# Interface replacements in a nanobody against (R)-specific enoyl-CoA hydratase

Target, (R)-specific enoyl-CoA hydratase (possibly a single domain): MIPEEGEIRSYERTFTEEDIERFAELSGDSGRQHVERDAEGRLMAQGLLTATLPTKIGGEMNYIARTLDFEFLQPVYAGETITCETEMTRVSEESERTLLASEFVCTNEDGTEVLRGESDGLIPK

Starting nanobody: QLQLVESGGGLVQAGGSMRLSCAASRNIRNYKMGWHRQAPGKQRELVAKISPRFIDYADSVKGRFTISRDNTKNTVYLQMNSLKVEDTAVYYCAAREYGESEEYWGQGTQVTVSS

In silico complex, binder last:
Amino acid sequence: MIPEEGEIRSYERTFTEEDIERFAELSGDSGRQHVERDAEGRLMAQGLLTATLPTKIGGEMNYIARTLDFEFLQPVYAGETITCETEMTRVSEESERTLLASEFVCTNEDGTEVLRGESDGLIPK
Amino acid sequence: QLQLVESGGGLVQAGGSMRLSCAASRNIRNYKMGWHRQAPGKQRELVAKISPRFIDYADSVKGRFTISRDNTKNTVYLQMNSLKVEDTAVYYCAAREYGESEEYWGQGTQVTVSS
């Protein structure tokens, strides 16, 4: 369903060590922090793994992104639950497609922002 | 075509306050709005920007300046407190519609902070 301008959609996910390991294997992003635990025994999630939250919200609308702009504000570790809110900042109807722009923010359980960004793209009719 | 007109600039003593306004010729709900400034001999720099979800400030003005918007009046404001001589500049309002590359600018308003 095509969203309305100003509509907010949300999604949350708890990232596991398995998620981080599988994403490293899939993406090739195996930086040390993603495959070895730190002094506190934690694995750090890839920034793009966290970014699957706003892209999942887009995917549910059959959204095709033209641009995605991410700002990674804080690390995310395995075991953390992250909530993403995406606001539809522009919805413009065209004959063959709907143009869509959005802004999103992801927060951890403490309310700290870990990721923010924006996107523009389209939804095919 | 979006037109932007700044007002509220002038002369102010250091430590004082001033409020700038930017009137838009049409609805700004779909625009990212911001204030920039250019001091003599310097490059134009971002001062503050505002969107539905985000407000950002240059480090040099954090805690002293506040950006706000009133979509019913198609107007963006910049409240400037605790002004310093280095805040002296021409202040420009800027806007960009989401998903577009074109940026619209006002004519600028002079702010002069005297010691």

The site lies mainly on the target's β-strands. Target Glu85, Glu87, Glu103 and Glu118 make it acidic, while Arg90 and Arg116 add positive charge, Thr89 and Ala101 offer surface for packing, and Glu5 sits in a loop. The nanobody meets it with all three binding loops, CDR1 to CDR3. Numbering is sequential along each chain and follows no antibody scheme.

All structures and binding outcomes here are computed, and none is measured. Each trial modifies the working design, the best so far, and is compared with it.

## CDR1 and CDR2 at the acidic surface

Trial 1, N30H+R53G, is far inferior by the score. In the starting design, binder Asn30 hydrogen-bonds to target Glu5 and the Thr89 backbone, and binder Arg53 forms salt bridges with target Glu85 and Glu87. The variant has no reliable pose. Losing the charge pairs may matter, but the two replacements cannot be separated.

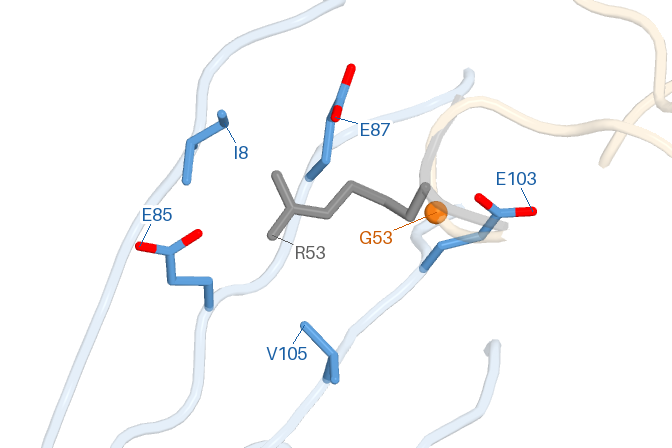
R53G overlaid on the earlier pose near target Glu85, Glu87 and Glu103, with the old side chain gray, the new residue orange and the target blue. Throughout, dashed lines are the polar contacts of just the one model drawn; some don't hold up in repeat predictions, and the text doesn't count them.

In trial 2, F54G has a large negative predicted effect. The binder's Phe54 ring in CDR2 rests against target Glu103 and Arg116, and without it the nanobody cannot be placed with confidence. Glycine probably leaves that space empty and loosens the loop.

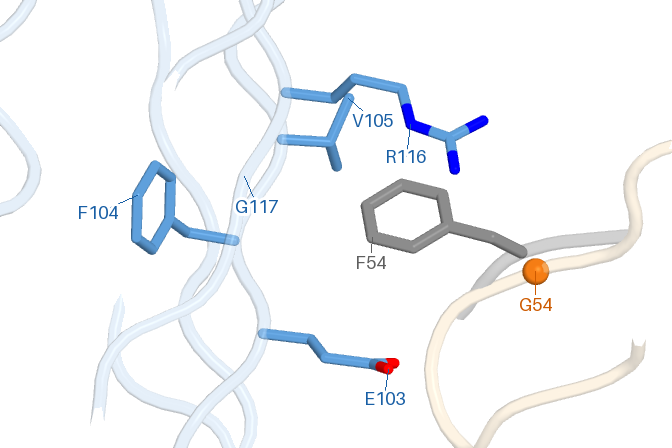
F54G overlaid on the earlier pose near target Glu103, Val105 and Arg116.

P52I+R53N, in trial 3, is also far inferior and yields no dependable complex. It removes the CDR2 proline that lies against target Thr89 and replaces the arginine with a short, neutral amide incapable of salt bridges. Either change could contribute.

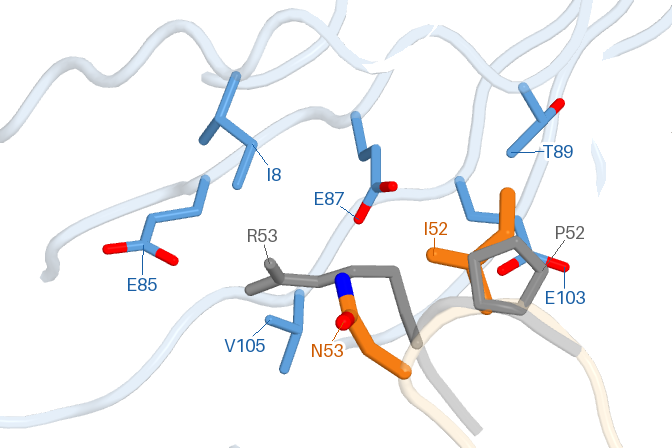
P52I+R53N overlaid on the earlier pose near target Glu85, Glu87 and Thr89.

Trial 4 makes R53K alone, and the predicted effect is negative. Lysine keeps the charge, yet the pose becomes uncertain. Arginine's longer reach and broad guanidinium group may be better suited to spanning target Glu85 and Glu87.

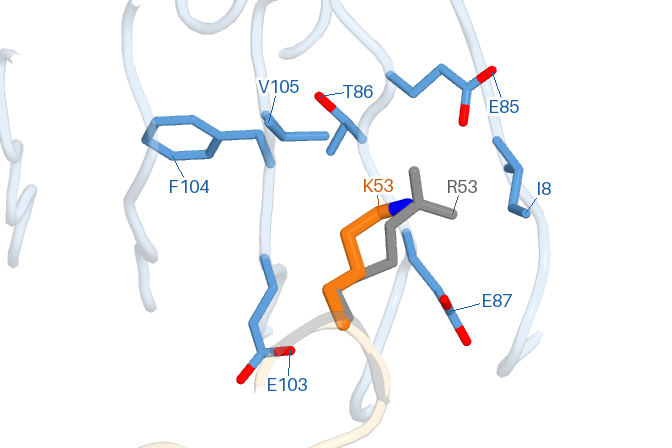
R53K near target Glu85, Glu87 and Glu103.

With N30T, trial 5 is superior by the score. The asparagine's hydrogen bonds to target Glu5 and Thr89 give way to threonine packing against target Arg90. A compact, branched side chain may gain more here than exposed hydrogen bonds, which compete with water. N30T enters the working design.

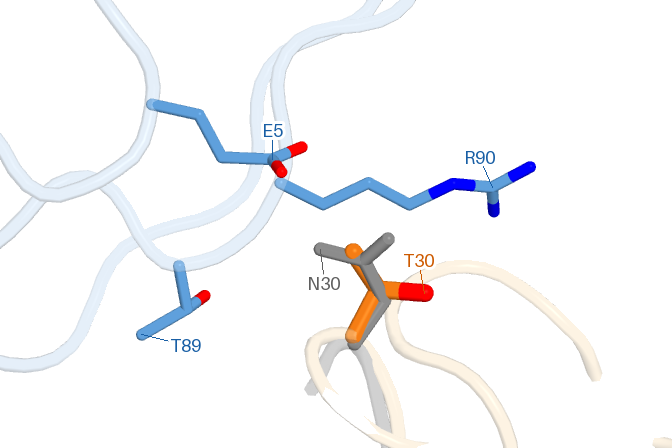
N30T near target Glu5, Thr89 and Arg90.

The predicted effect of S51R+D56A in trial 6 is strongly negative. In CDR2, Ser51 hydrogen-bonds to target Glu103 and Asp56 pairs with target Arg116, whereas the variant has no trustworthy pose. Crowding by the new arginine and loss of the salt bridge are both plausible causes.

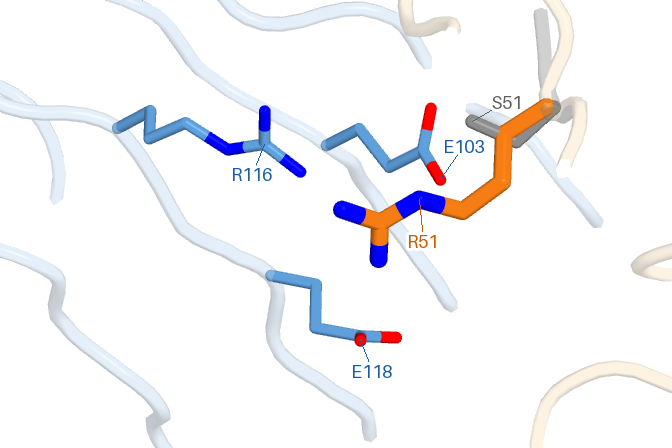
S51R overlaid on the earlier pose near target Glu103, Arg116 and Glu118.

## Polar contacts with target Glu5, Arg90, Glu103 and Arg116

R29K leaves the score about the same in trial 7. Binder Arg29 in CDR1 forms a salt bridge with target Glu5, while the lysine only grazes target Thr89. That bridge appears to add little, and the working design is unchanged.

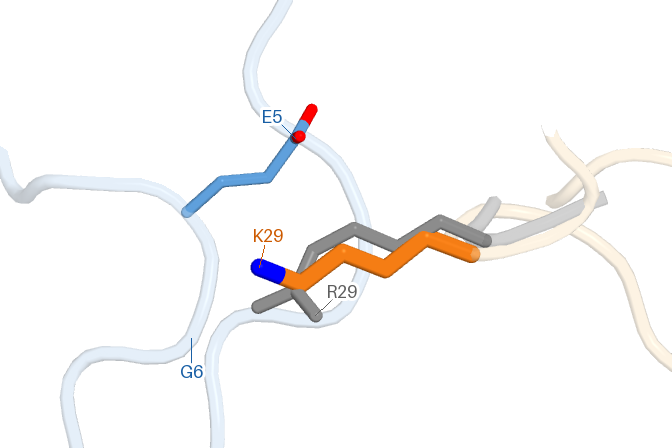
R29K near target Glu5 and Gly6.

In trial 8, E97S has a roughly neutral predicted effect and is not kept. Binder Glu97 in CDR3 packs and pairs with target Arg90, which serine scarcely reaches. Arg90 also loses its salt bridge to binder Glu100 and its hydrogen bond to the binder's Tyr98 backbone, so these polar links seem dispensable.

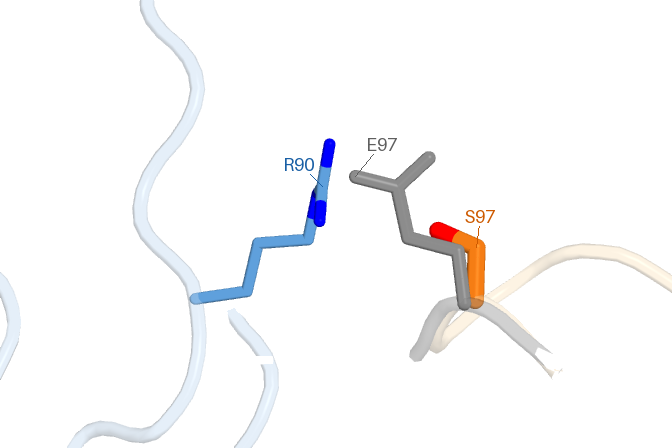
E97S beside target Arg90.

Trial 9, R29K+Y31F, scores about level with the working design. Lysine again gives up the bridge to target Glu5, and neither ring at binder position 31 makes a steady target contact. The pair is not carried forward.

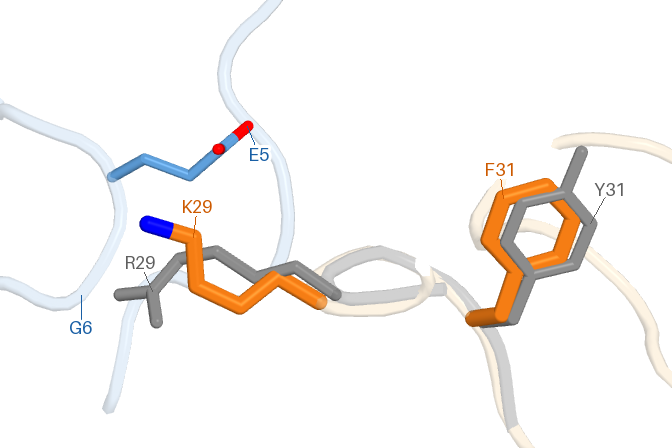
R29K+Y31F with target Glu5 and Gly6.

S51G makes no appreciable difference to the score in trial 10. The serine's hydrogen bond to target Glu103 disappears, and binder Arg53 loses its contacts there and its bridge to target Glu87. New contacts may compensate: binder Lys32 pairs with target Glu103, while binder Pro52 and Arg53 settle against target Glu87 and Ile8, respectively. Ser51 stays.

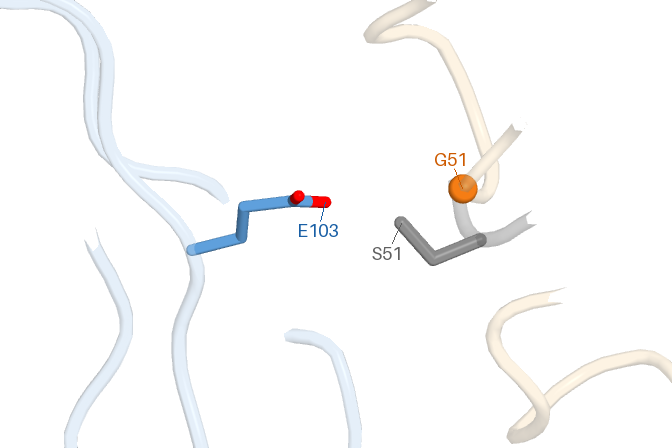
S51G beside target Glu103.

For D56Y in trial 11, the predicted effect is large and negative. A bulky neutral ring replaces the carboxylate paired with target Arg116, and no reliable pose remains. Together with trial 6, this suggests that the position needs a small acidic side chain.

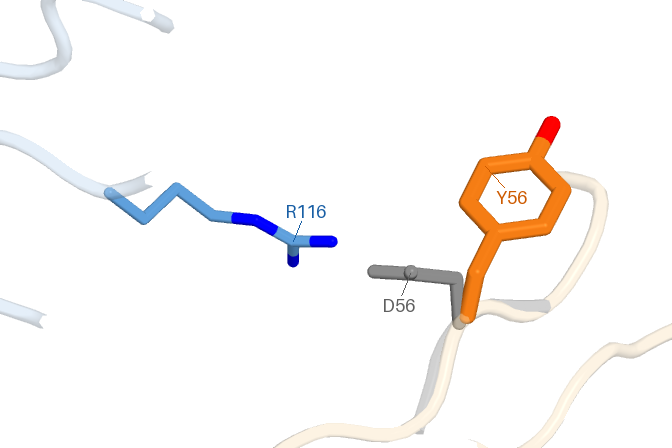
D56Y overlaid on the earlier pose beside target Arg116.

## The strand face around target Glu103

Trial 12, R29S+Y98H, is far inferior by the score. Binder Tyr98 in CDR3 lies across target Thr89, Arg90, Ala101 and Glu103 and hydrogen-bonds to Glu103. Histidine still touches Ala101 but bonds to target Thr89 and Glu118 instead. Binder Ser29 makes no lasting contact, and binder Thr30 shifts from target Arg90 to Glu5. Since the Glu5 bridge seems expendable in trial 7, losing the tyrosine is the likelier cause, although it is not isolated.

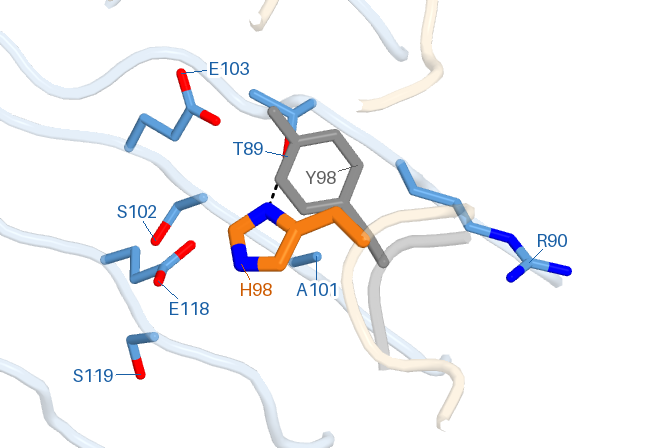
Y98H near target Thr89, Arg90, Ala101, Glu103 and Glu118.

F54W has a negative predicted effect in trial 13. Tryptophan keeps the phenylalanine's partners and adds target Gly117, and new salt bridges form elsewhere. However, binder Pro52 moves from target Thr89 to Glu87, and binder Tyr98 loses its packing against target Arg90 and Ala101. The larger ring may disturb the overall fit.

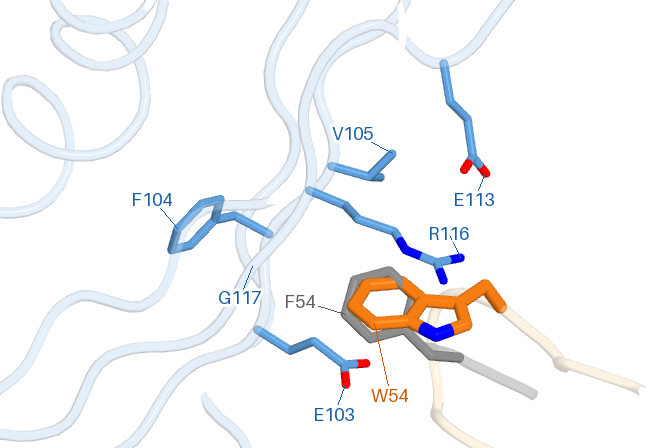
F54W near target Glu103, Arg116 and Gly117.

In trial 14, Y31F+P52S is far superior by the score. Binder Ser52 exchanges the proline's packing against target Thr89 for a hydrogen bond to target Glu87, a natural acceptor for a hydroxyl. Binder Phe31 still has no steady contact and shows no benefit in trial 9. This points to the serine, although P52S is not tested alone. Both replacements join the working design.

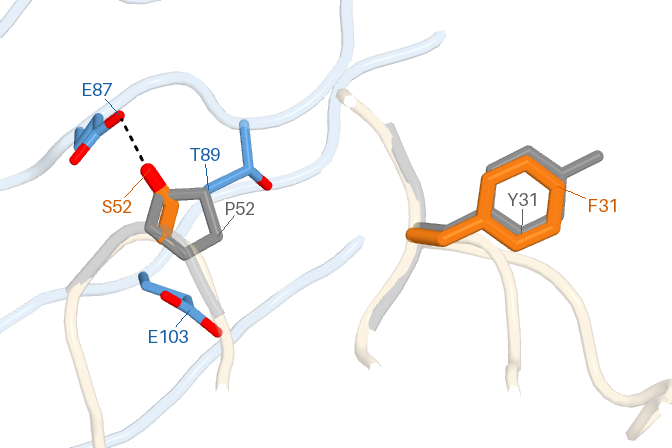
Y31F+P52S with target Glu87, Thr89 and Glu103.

Trial 15 introduces R53Y, which is inferior to the new working design. Tyrosine packs broadly over target residues 85–87 and 103–105 and hydrogen-bonds to Glu85 and the Glu87 backbone. Both salt bridges are lost, however, as is the packing of binder Tyr98 against target Arg90 and Ala101. Wider contact apparently does not make up for these losses.

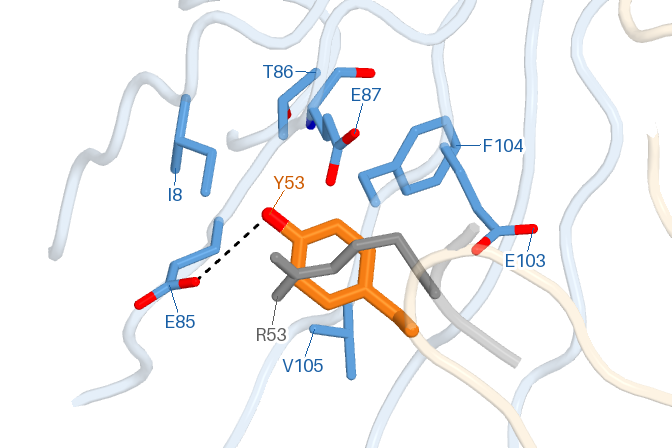
R53Y near target Glu85, Glu87, Glu103 and Val105.

The predicted effect of Y98Q+E100D in trial 16 is negative. Glutamine preserves hydrogen bonds to target Glu103 and Arg90 and adds one to Thr89, but packs only against Thr89. The shorter binder Asp100 no longer pairs with target Arg90. Trial 8 tolerates losing that bridge, so reduced packing is the more probable, though unproven, explanation.

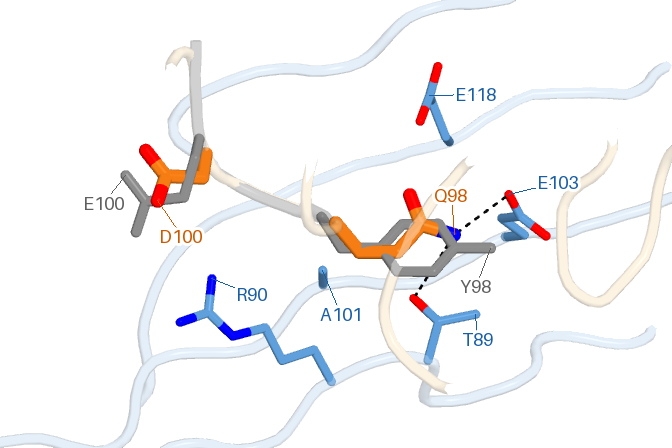
Y98Q+E100D near target Thr89, Arg90, Ala101 and Glu103.

Trial 17 repeats F54W, now alongside Phe31 and Ser52, and it is again inferior by the score. The ring adds contacts with target Val105 and Gly117, and the binder's Ser52 backbone gains a hydrogen bond to target Glu103. With nothing lost, the contacts do not explain the result.

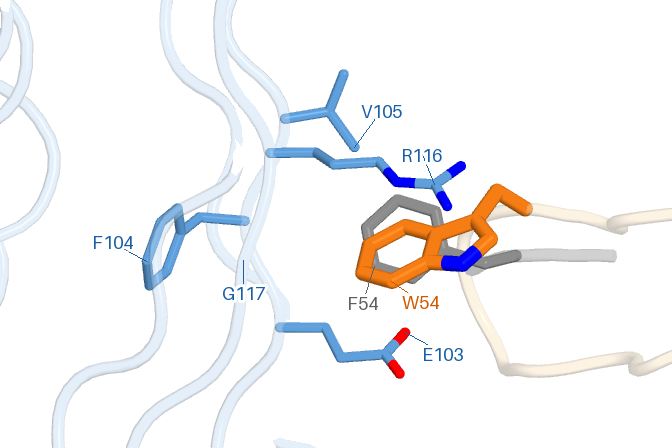
F54W near target Glu103, Val105, Arg116 and Gly117.

K32E, in trial 18, has a strongly negative predicted effect. Binder Lys32 in CDR1 forms a salt bridge with target Glu118, and the variant cannot be positioned reliably. Glutamate probably turns that attraction into repulsion from the acidic surface.

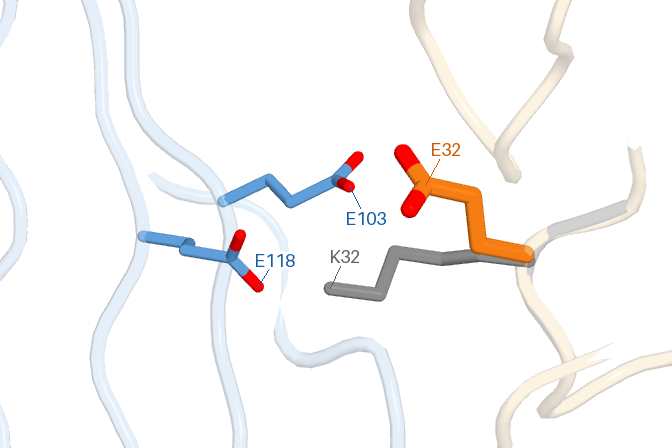
K32E overlaid on the earlier pose near target Glu103 and Glu118.

## The whole interface

The best design carries N30T+Y31F+P52S. It is far superior to the start by the score, and its interface is predicted with confidence.

Final nanobody: QLQLVESGGGLVQAGGSMRLSCAASRNIRTFKMGWHRQAPGKQRELVAKISSRFIDYADSVKGRFTISRDNTKNTVYLQMNSLKVEDTAVYYCAAREYGESEEYWGQGTQVTVSS

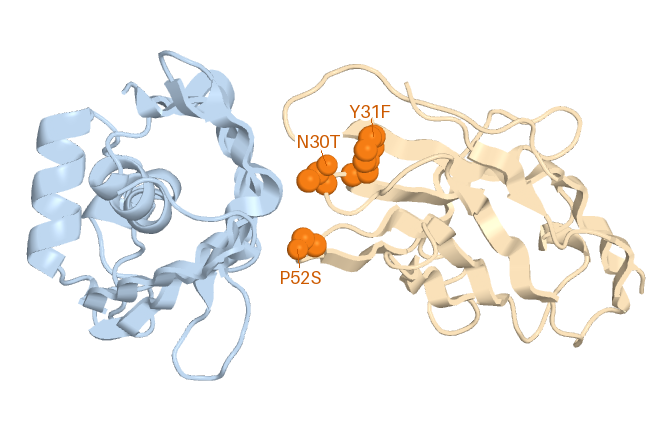
The final complex, with the target pale blue, the binder pale orange and the side chains from N30T+Y31F+P52S as orange spheres.

The predictions favor a binder that matches the charges on the strands: Lys32 opposite target Glu118, Arg53 across target Glu85 and Glu87, and Asp56 opposite target Arg116. They also favor aromatic packing around target Glu103, with phenylalanine at binder position 54 and probably tyrosine at 98. Small hydroxyl-bearing residues suit two further positions, threonine at 30 against target Arg90 and, by inference, serine at 52 beside target Glu87.

Binder positions 29, 31, 51 and 97 appear more tolerant, accepting lysine, phenylalanine, glycine and serine, respectively. The predictions disfavor reversing the charge at 32, removing the acid at 56, replacing Arg53 even with lysine, and either deleting or enlarging the ring at 54. On this surface, additional contacts alone do not ensure stronger predicted binding.